The target is the protein archease, from Tetrapoda.

Target sequence: MKGGSRVSIAAIMAQEEEDVRDYNLTEEQKAIKAKYPPVNRKYEYLDHTADVQLHAWGDTLEEAFEQCAMAMFGYMTDTGTVEPLQTAEVETQGDDLQSLLFHFLDEWLYKFSADEFFIPREVKVLSIDQRNFKLRSIGWGEEFSLSKHPQGTEVKAITYSAMQVYNEEKPEVFVIIDI

Starting binder sequence: MPLLSEEAREALESGEEMTLEEVKAYYRERFPEHERADPERFRRAAERELARFHALKRAYDRAR

A model of the two together, with the target as the first chain:
């Protein structure tokens, strides 16, 4: 035998101690991941009582928002198994940055859960109009299918609980999702 | 056909049919603003989910 028991204890422990999800992929799913460049991840999952807290960041507020969307989808499936075969666009508006973030995530969740069943490999926030609290975003992905994409944990709703939006030297956001 | 939400799985196991109105009620609870904002889009989303449920139920019934 040469497989998993020869994987270093440190590698196993590091994987289990990281604030990311560990999906058990089939060989077909691994082959899909190998077809595409790795996706840069600037997010993590934090424990918050019985819920999950998304923490995402970026070099811009736009990047922090899009990484937060990818954190949400990464909790529901391994987005590396998603092929960028179709596009979807989302336009959202809020009354401040927090409600803008809420509606941005809520609309992407709706497209996945209730509308087109769209799962993005990548979300790009094109711009945030911080005067009028509007944003446009684009996703590259495909229709979600449990025959192709591993099932994680369903996100039932976005919450305002403990929501934080920092737009200073390190743009970052914190969002608690209801699972 | 992989697993669906807990609610859909319970319906499959009990042998119950889901109705369009039940799917809409589920989506209204999760997404309280969407039906008012765009009623036609909301209805279409519910119809797609119902079609998905019926396809899964046919597969489940054949496996029995």
């Amino acid at each position: 035998m040469k497989g998993g028991s020869r994987v270093s204890i440190a590698a196993i422990m590091a994987q289990e101690e990281e604030d990311v999800r560990d999906y058990n992929l089939t060989e077909e799913q691994k082959a899909i991941k190998a077809k595409y460049p790795p996706v840069n991840r600037k997010y993590e999952y934090l424990d918050h009582t019985a819920d999950v807290q998304l923490h995402a960041w970026g070099d811009t507020l736009e990047e922090a928002f899009e990484q937060c969307a990818m954190a949400m989808f990464g909790y529901m499936t391994d987005t590396g198994t998603v092929e960028p075969l179709q596009t979807a666009e989302v336009e959202t508006q809020g009354d401040d940055l927090q409600s803008l973030l809420f509606h941005f995530l809520d609309e992407w969740l709706y497209k996945f859960s209730a509308d087109e069943f769209f799962i993005p490999r990548e979300v790009k926030v094109l711009s945030i109009d911080q005067r009028n609290f509007k944003l446009r975003s684009i996703g590259w992905g495909e229709e979600f299918s449990l025959s192709k994409h591993p099932q994680g944990t369903e996100v039932k709703a976005i919450t305002y609980s403990a929501m934080q939006v920092y737009n200073e030297e390190k743009p970052e956001v914190f969002v608690i999702i209801d699972i | 056909m992989p697993l669906l939400s807990e609610e859909a799985r319970e319906a499959l196991e009990s042998g119950e049919e889901m109705t369009l109105e039940e799917v809409k009620a589920y989506y209204r609870e999760r997404f309280p603003e969407h039906e008012r904002a765009d009623p036609e889009r909301f209805r279409r989303a519910a119809e797609r989910e119902l079609a998905r449920f019926h396809a899964l139920k046919r597969a489940y019934d054949r496996a029995r």

Every structure and outcome described here came from a model's prediction, not from an experiment.

The first variant was L3M/R30E/E33A; relative to the starting design, predicted binding deteriorated sharply. The complex could not be modelled reliably. Binder L3 had only grazed target L146 and Q151, and E33 had hydrogen-bonded to target H103. R30, in binder helix 2, had hydrogen-bonded to target S113 and the V155 and K156 backbone, and formed a salt bridge with E154. Glutamate there might repel E154, though that substitution was not isolated.

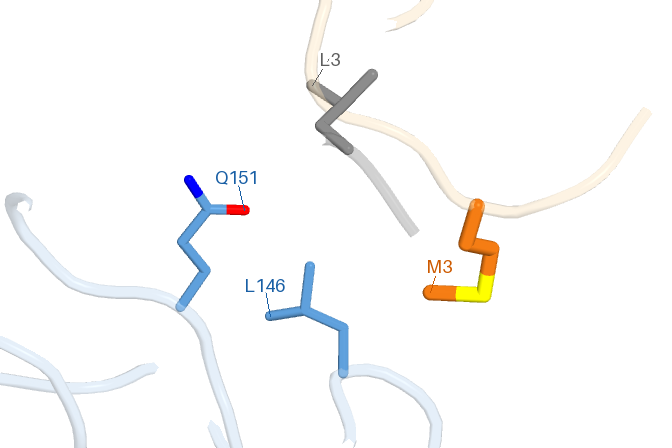
L3M overlaid on the earlier pose near target L146 and Q151, with the old side chain gray, the new one orange and target residues blue. The close-ups each come from a single predicted structure, whose polar contacts are dashed; some don't hold up in repeat predictions, and the text doesn't count them.

With R30V/F31S, predicted binding went down steeply, and no dependable pose emerged. Binder F31, in the loop after helix 2, had rested against target L109, Y110 and S113. A small, polar serine would cover that largely hydrophobic patch poorly, while valine could not reproduce the polar contacts of R30.

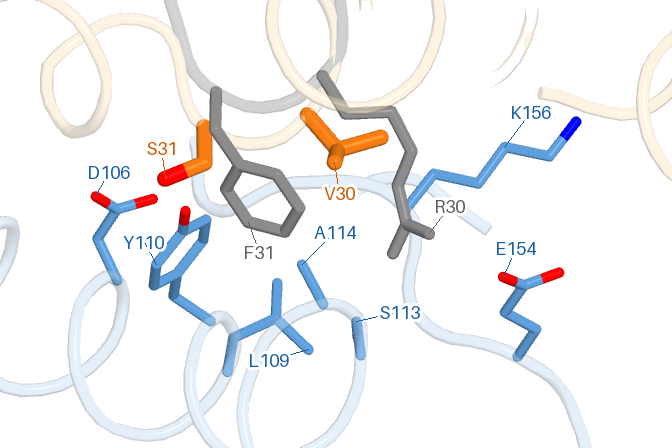
R30V/F31S overlaid on the earlier pose near target L109, Y110, S113 and E154.

With R48L/R52L, the modelled complex seemed far more loosely bound. Its arrangement was uncertain. Both arginines, in binder helix 4, had lain against target F117, and R48 had hydrogen-bonded to the D115 backbone. Leucine is greasy enough for an aromatic ring, but may have lacked the reach or the hydrogen-bonding tip needed here.

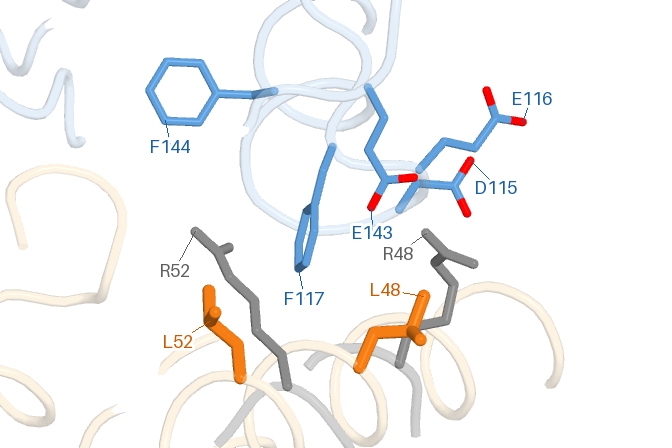
R48L/R52L beside target D115 and F117.

For L3P/R48K, the computed call was much worse. The binder could not be placed with confidence. Lysine kept the charge of R48, and L3 had made only faint contact, so the old contacts explained little. Proline may have restricted the binder's N-terminal loop.

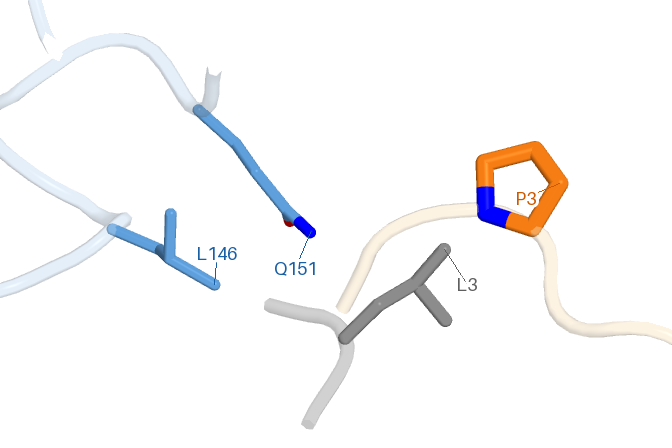
L3P overlaid on the earlier pose near target L146 and Q151.

The Y27L/R43E variant was predicted to bind more strongly than the starting design. In binder helix 2, L27 kept the tyrosine's contact with target A114 but gave up its hydrogen bond to the S113 backbone. Position 43, in helix 4, had no lasting target contact before or after. These contacts did not account for the gain. This variant became the baseline.

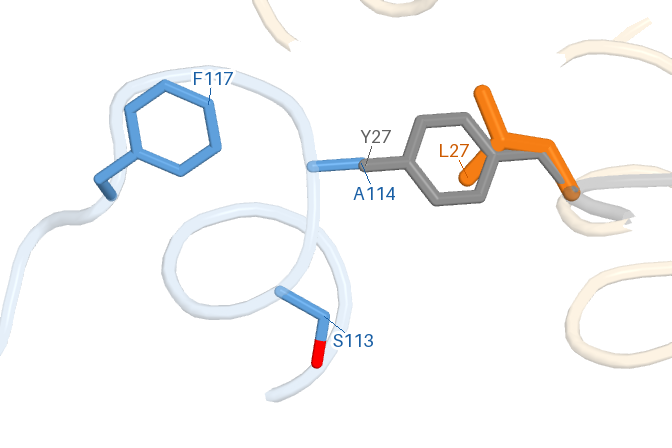
Y27L beside target S113, A114 and F117.

Next came L4I/R30Y; relative to the baseline, predicted binding was about unchanged. I4 lost the binder loop's backbone hydrogen bond to target Q151. Y30 gave up the arginine's salt bridge and hydrogen bonds and lay against target K156 and A157, so a broad ring may have compensated for those polar contacts. The baseline stood.

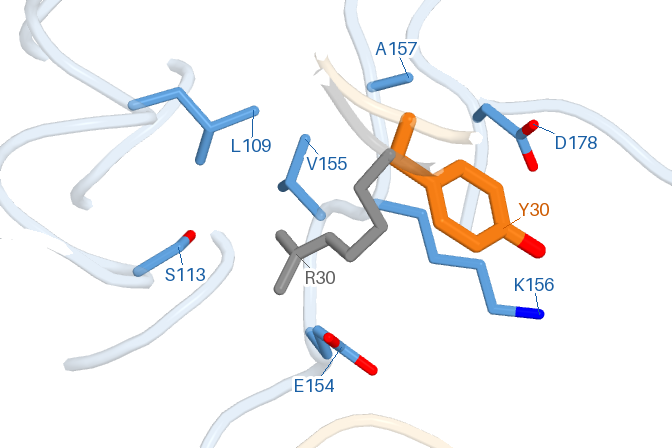
R30Y beside target E154, K156 and A157.

Under L27S/R30K/A45Y, expected binding fell a long way, leaving no trustworthy pose. Binder L27 and A45 had both touched target A114. Serine offered less nonpolar surface, tyrosine may have crowded the site, and lysine lacked the branched hydrogen-bonding head of R30. Their effects could not be separated.

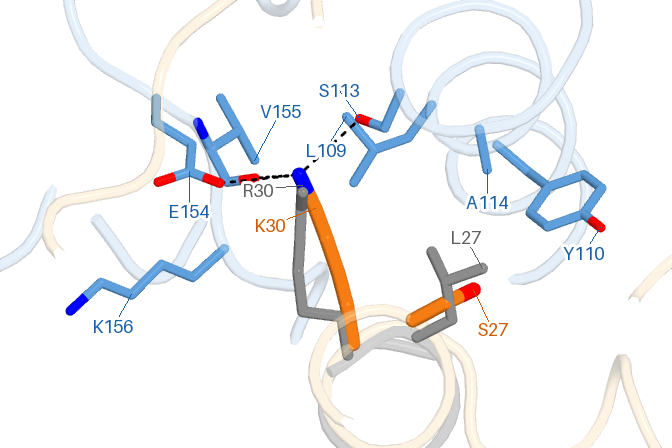
R30K/L27S beside target S113, A114, E154 and K156.

With P2G/L3P, the predicted complex seemed more loosely bound. In this baseline the binder's N-terminal loop was well seated, with P2 against target F112, S113, F117 and F144, and L3 against M76, F112, F144, Q151 and E154. G2 merely brushed S113, and P3 retained only F112 and F144. Poorer filling of this aromatic patch probably caused the loss.

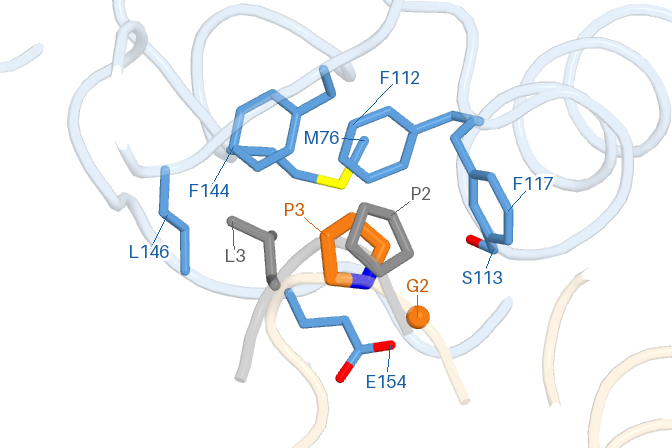
L3P/P2G beside target M76, F112, F117 and F144.

The computed verdict on H34V/R52W was far worse. No reliable complex was obtained. H34, in binder helix 3, had hydrogen-bonded to target D106 and leaned on Y110, and valine could make no such side-chain bond. Tryptophan may also have been too bulky for the place R52 held against target F117.

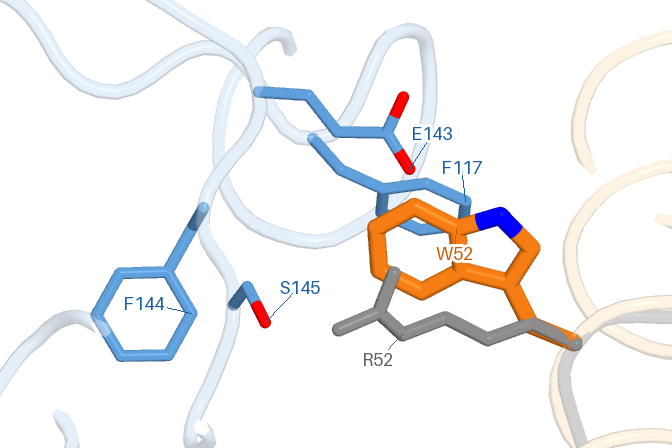
R52W overlaid on the earlier pose near target F117, E143 and F144.

The L3V/R52M variant was expected to bind about as strongly as the baseline. V3 no longer reached target M76 but kept the leucine's other contacts, and M52 still lay against target F117. This suggested that a long, flexible chain could serve at binder position 52 even without a charge. Neither substitution was kept.

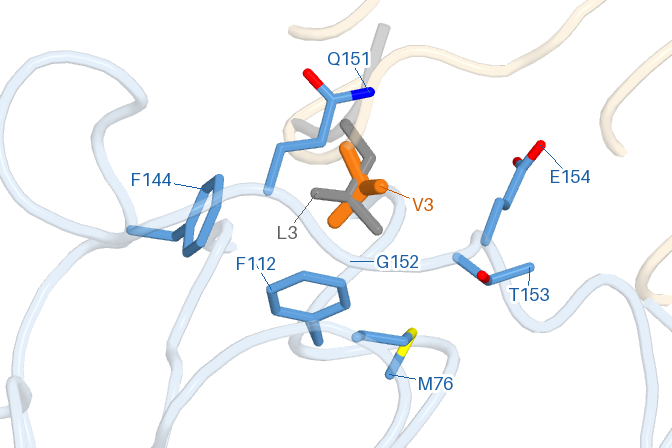
L3V beside target M76, F112, F144 and Q151.

For L4V/R48K/E49N, predicted binding improved on the baseline. V4 preserved the backbone hydrogen bond to target Q151, and K48, like the arginine, touched target F117 and made a salt bridge and a hydrogen bond with D115. Where E49 had only skimmed the target, N49 hydrogen-bonded to its A114 backbone and met F117, although binder L27 lost contact with A114. Replacing an acid near target D115 may have helped, but it was not tested alone. All three substitutions were carried forward.

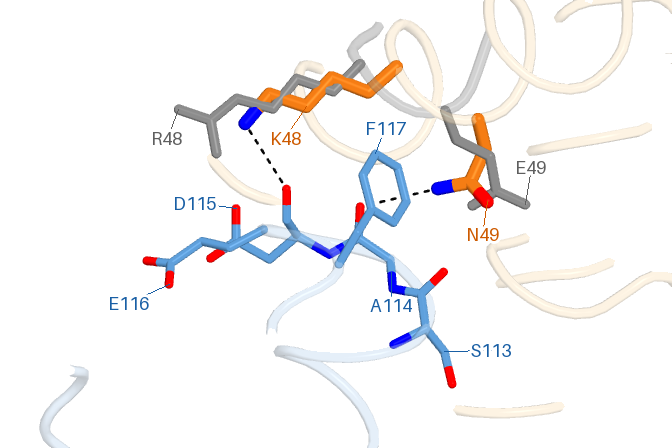
R48K/E49N beside target A114, D115 and F117.

With L3S/S5A/R9M, modelled binding dropped heavily, and the pose became uncertain. Binder S5 had scarcely met target E154, and R9, in helix 1, had no persistent contact. The likeliest cause was therefore L3S, which put a small polar group among target M76, F112 and F144.

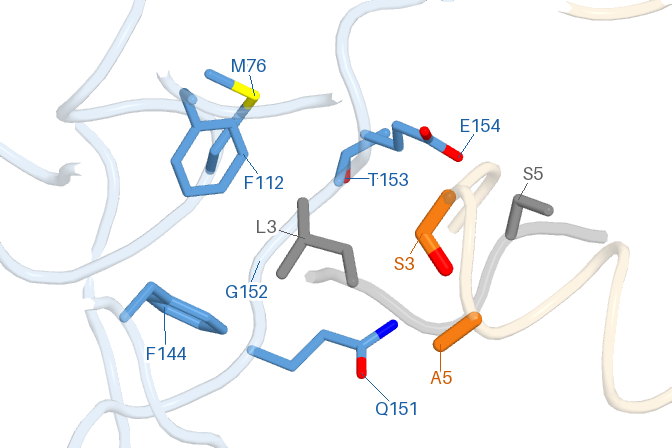
L3S/S5A overlaid on the earlier pose near target M76, F112, F144 and E154.

With P2G/S5T/R30Y, the computed complex seemed about as tightly bound as the baseline. G2 only grazed the target's aromatic patch, while T5 settled against target E154, perhaps offsetting that loss. Y30 again rested on target K156 without the arginine's polar bonds, and binder E7 lost its salt bridge to K156 and sat near the like-charged E154. The baseline was retained.

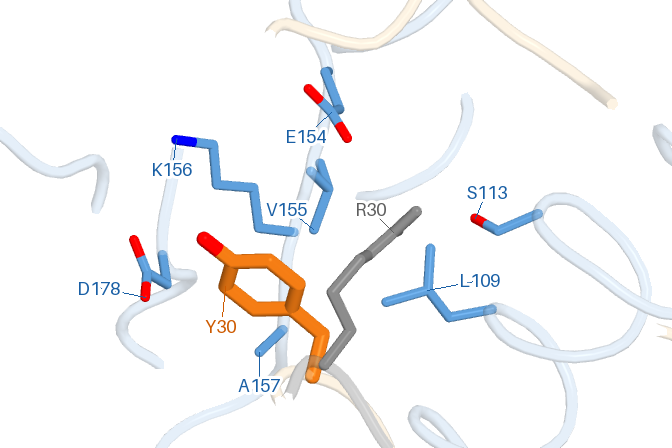
R30Y beside target S113, E154 and K156.

For Y26R/F31L/A45L, the predicted call was much worse. The model found no convincing placement. Binder Y26 had hydrogen-bonded to target E154, and arginine might have disturbed that geometry despite its complementary charge. L31 removed the ring that had covered target L109 and Y110, and L45 again added bulk beside A114. Any of these could have contributed.

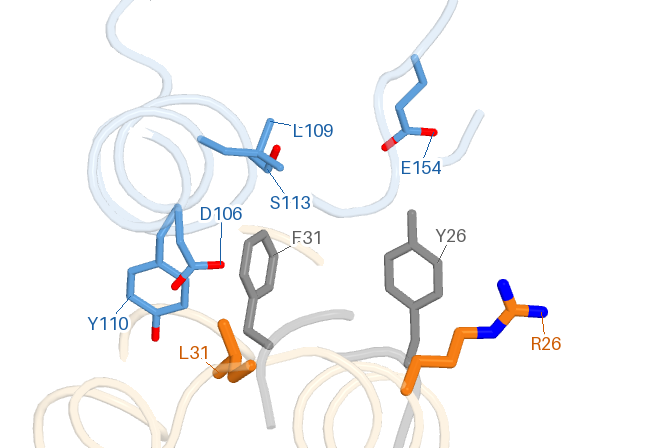
F31L/Y26R overlaid on the earlier pose near target L109, Y110 and E154.

The E6R/A45G variant was predicted to bind more strongly than the baseline. G45 made only light contact with target A114, and R6, in binder helix 1, came near the like-charged target K156 where E6 had made no steady contact. Neither change looked favorable in itself. Elsewhere, binder V4 gained contact with target I12 and R9 hydrogen-bonded to its backbone, while N49 lost its bond to A114 and E7 neared target E154. The binder may have reseated slightly, engaging the target's N-terminal helix. This became the new baseline.

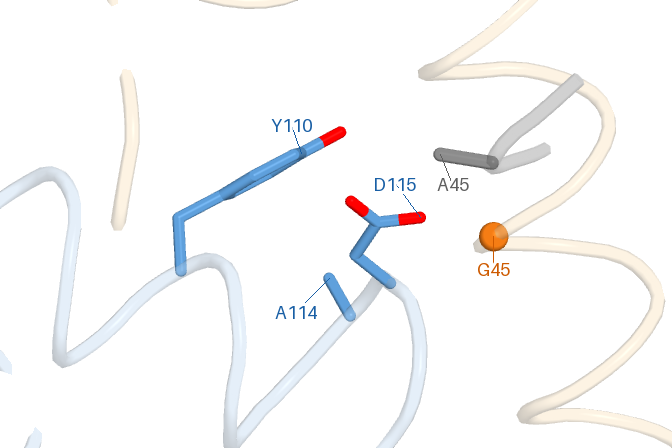
A45G beside target Y110, A114 and D115.

P2A/S5F/R30L followed; against the baseline, predicted binding deteriorated greatly. F5 gained contact with target F144, Q151, T153 and E154, but A2 kept only F112. Binder L3 lost target F144, and V4 lost both I12 and its bond to Q151, suggesting that the new ring displaced the loop. L30 touched only target K156, with neither the polar bonds of arginine nor the breadth of tyrosine.

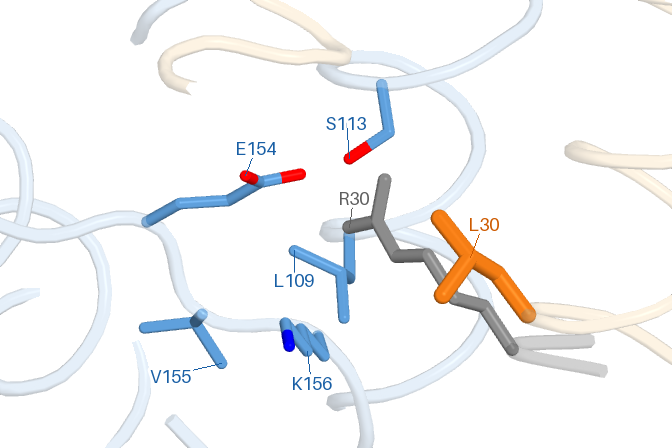
R30L beside target S113, E154 and K156.

With F31Y/R41K, expected binding went down. Y31 kept the phenylalanine's contacts and added target A114 and a hydrogen bond to S113, while binder R30 lost its own bond to S113, possibly through competition. Binder M1 and Y26 gained contacts, but E7 lost its salt bridge to target K156. In helix 4, K41 held target D115 but lost the arginine's salt bridge to E107 and its contact with Y110. Either substitution could have been responsible, and neither was kept.

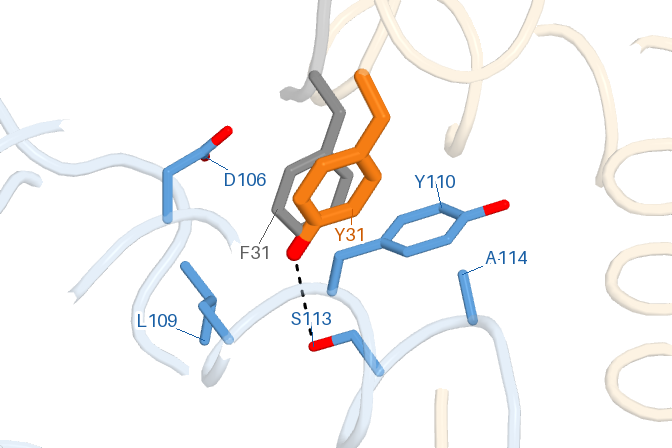
F31Y beside target L109, Y110, S113 and A114.

The best design overall carried L4V/E6R/Y27L/R43E/A45G/R48K/E49N. It was predicted to bind far better than the starting design, with a confidently modelled interface.

Final binder sequence: MPLVSREAREALESGEEMTLEEVKAYLRERFPEHERADPERFERGAEKNLARFHALKRAYDRAR

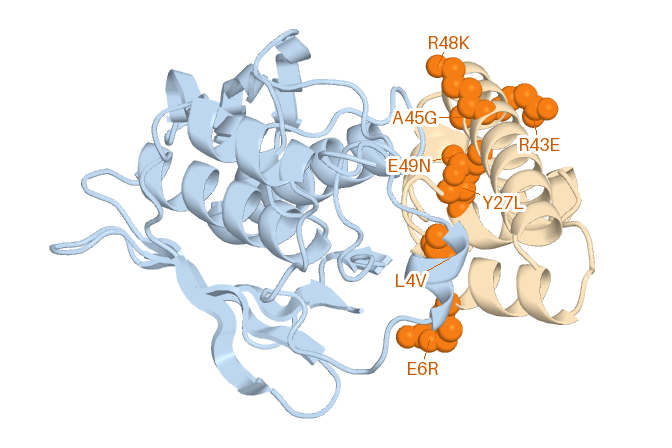
The whole final complex, with the target pale blue, the binder pale orange and side chains that differ from the start as orange spheres.

The predictions favored a binder that covered the target's helix from H103 to S113 and the loops nearby. At the N-terminus they favored binder P2 and an aliphatic residue at position 3, leucine or valine, against target F112 and F144, with the position 4 backbone bonded to Q151. Binder R30 tied target S113 to E154, V155 and K156, and tyrosine was the only replacement found in variants that held level. F31 and H34 covered target Y110, and R41 bridged E107 and D115. Around target F117, the predictions favored a long basic residue at binder position 48, asparagine at 49, and arginine or methionine at 52, with glycine or alanine at 45 beside A114. In the final model, binder R9, L12, E13, L56 and Y60 also engaged the target's N-terminal helix.

Because every variant combined substitutions, the warnings are tentative. The predictions disfavored designs with proline or serine at binder position 3, phenylalanine at 5, acidic, aliphatic or lysine side chains at 30, replacements for F31, H34 or R41, bulk at 45, and leucine or tryptophan at 52.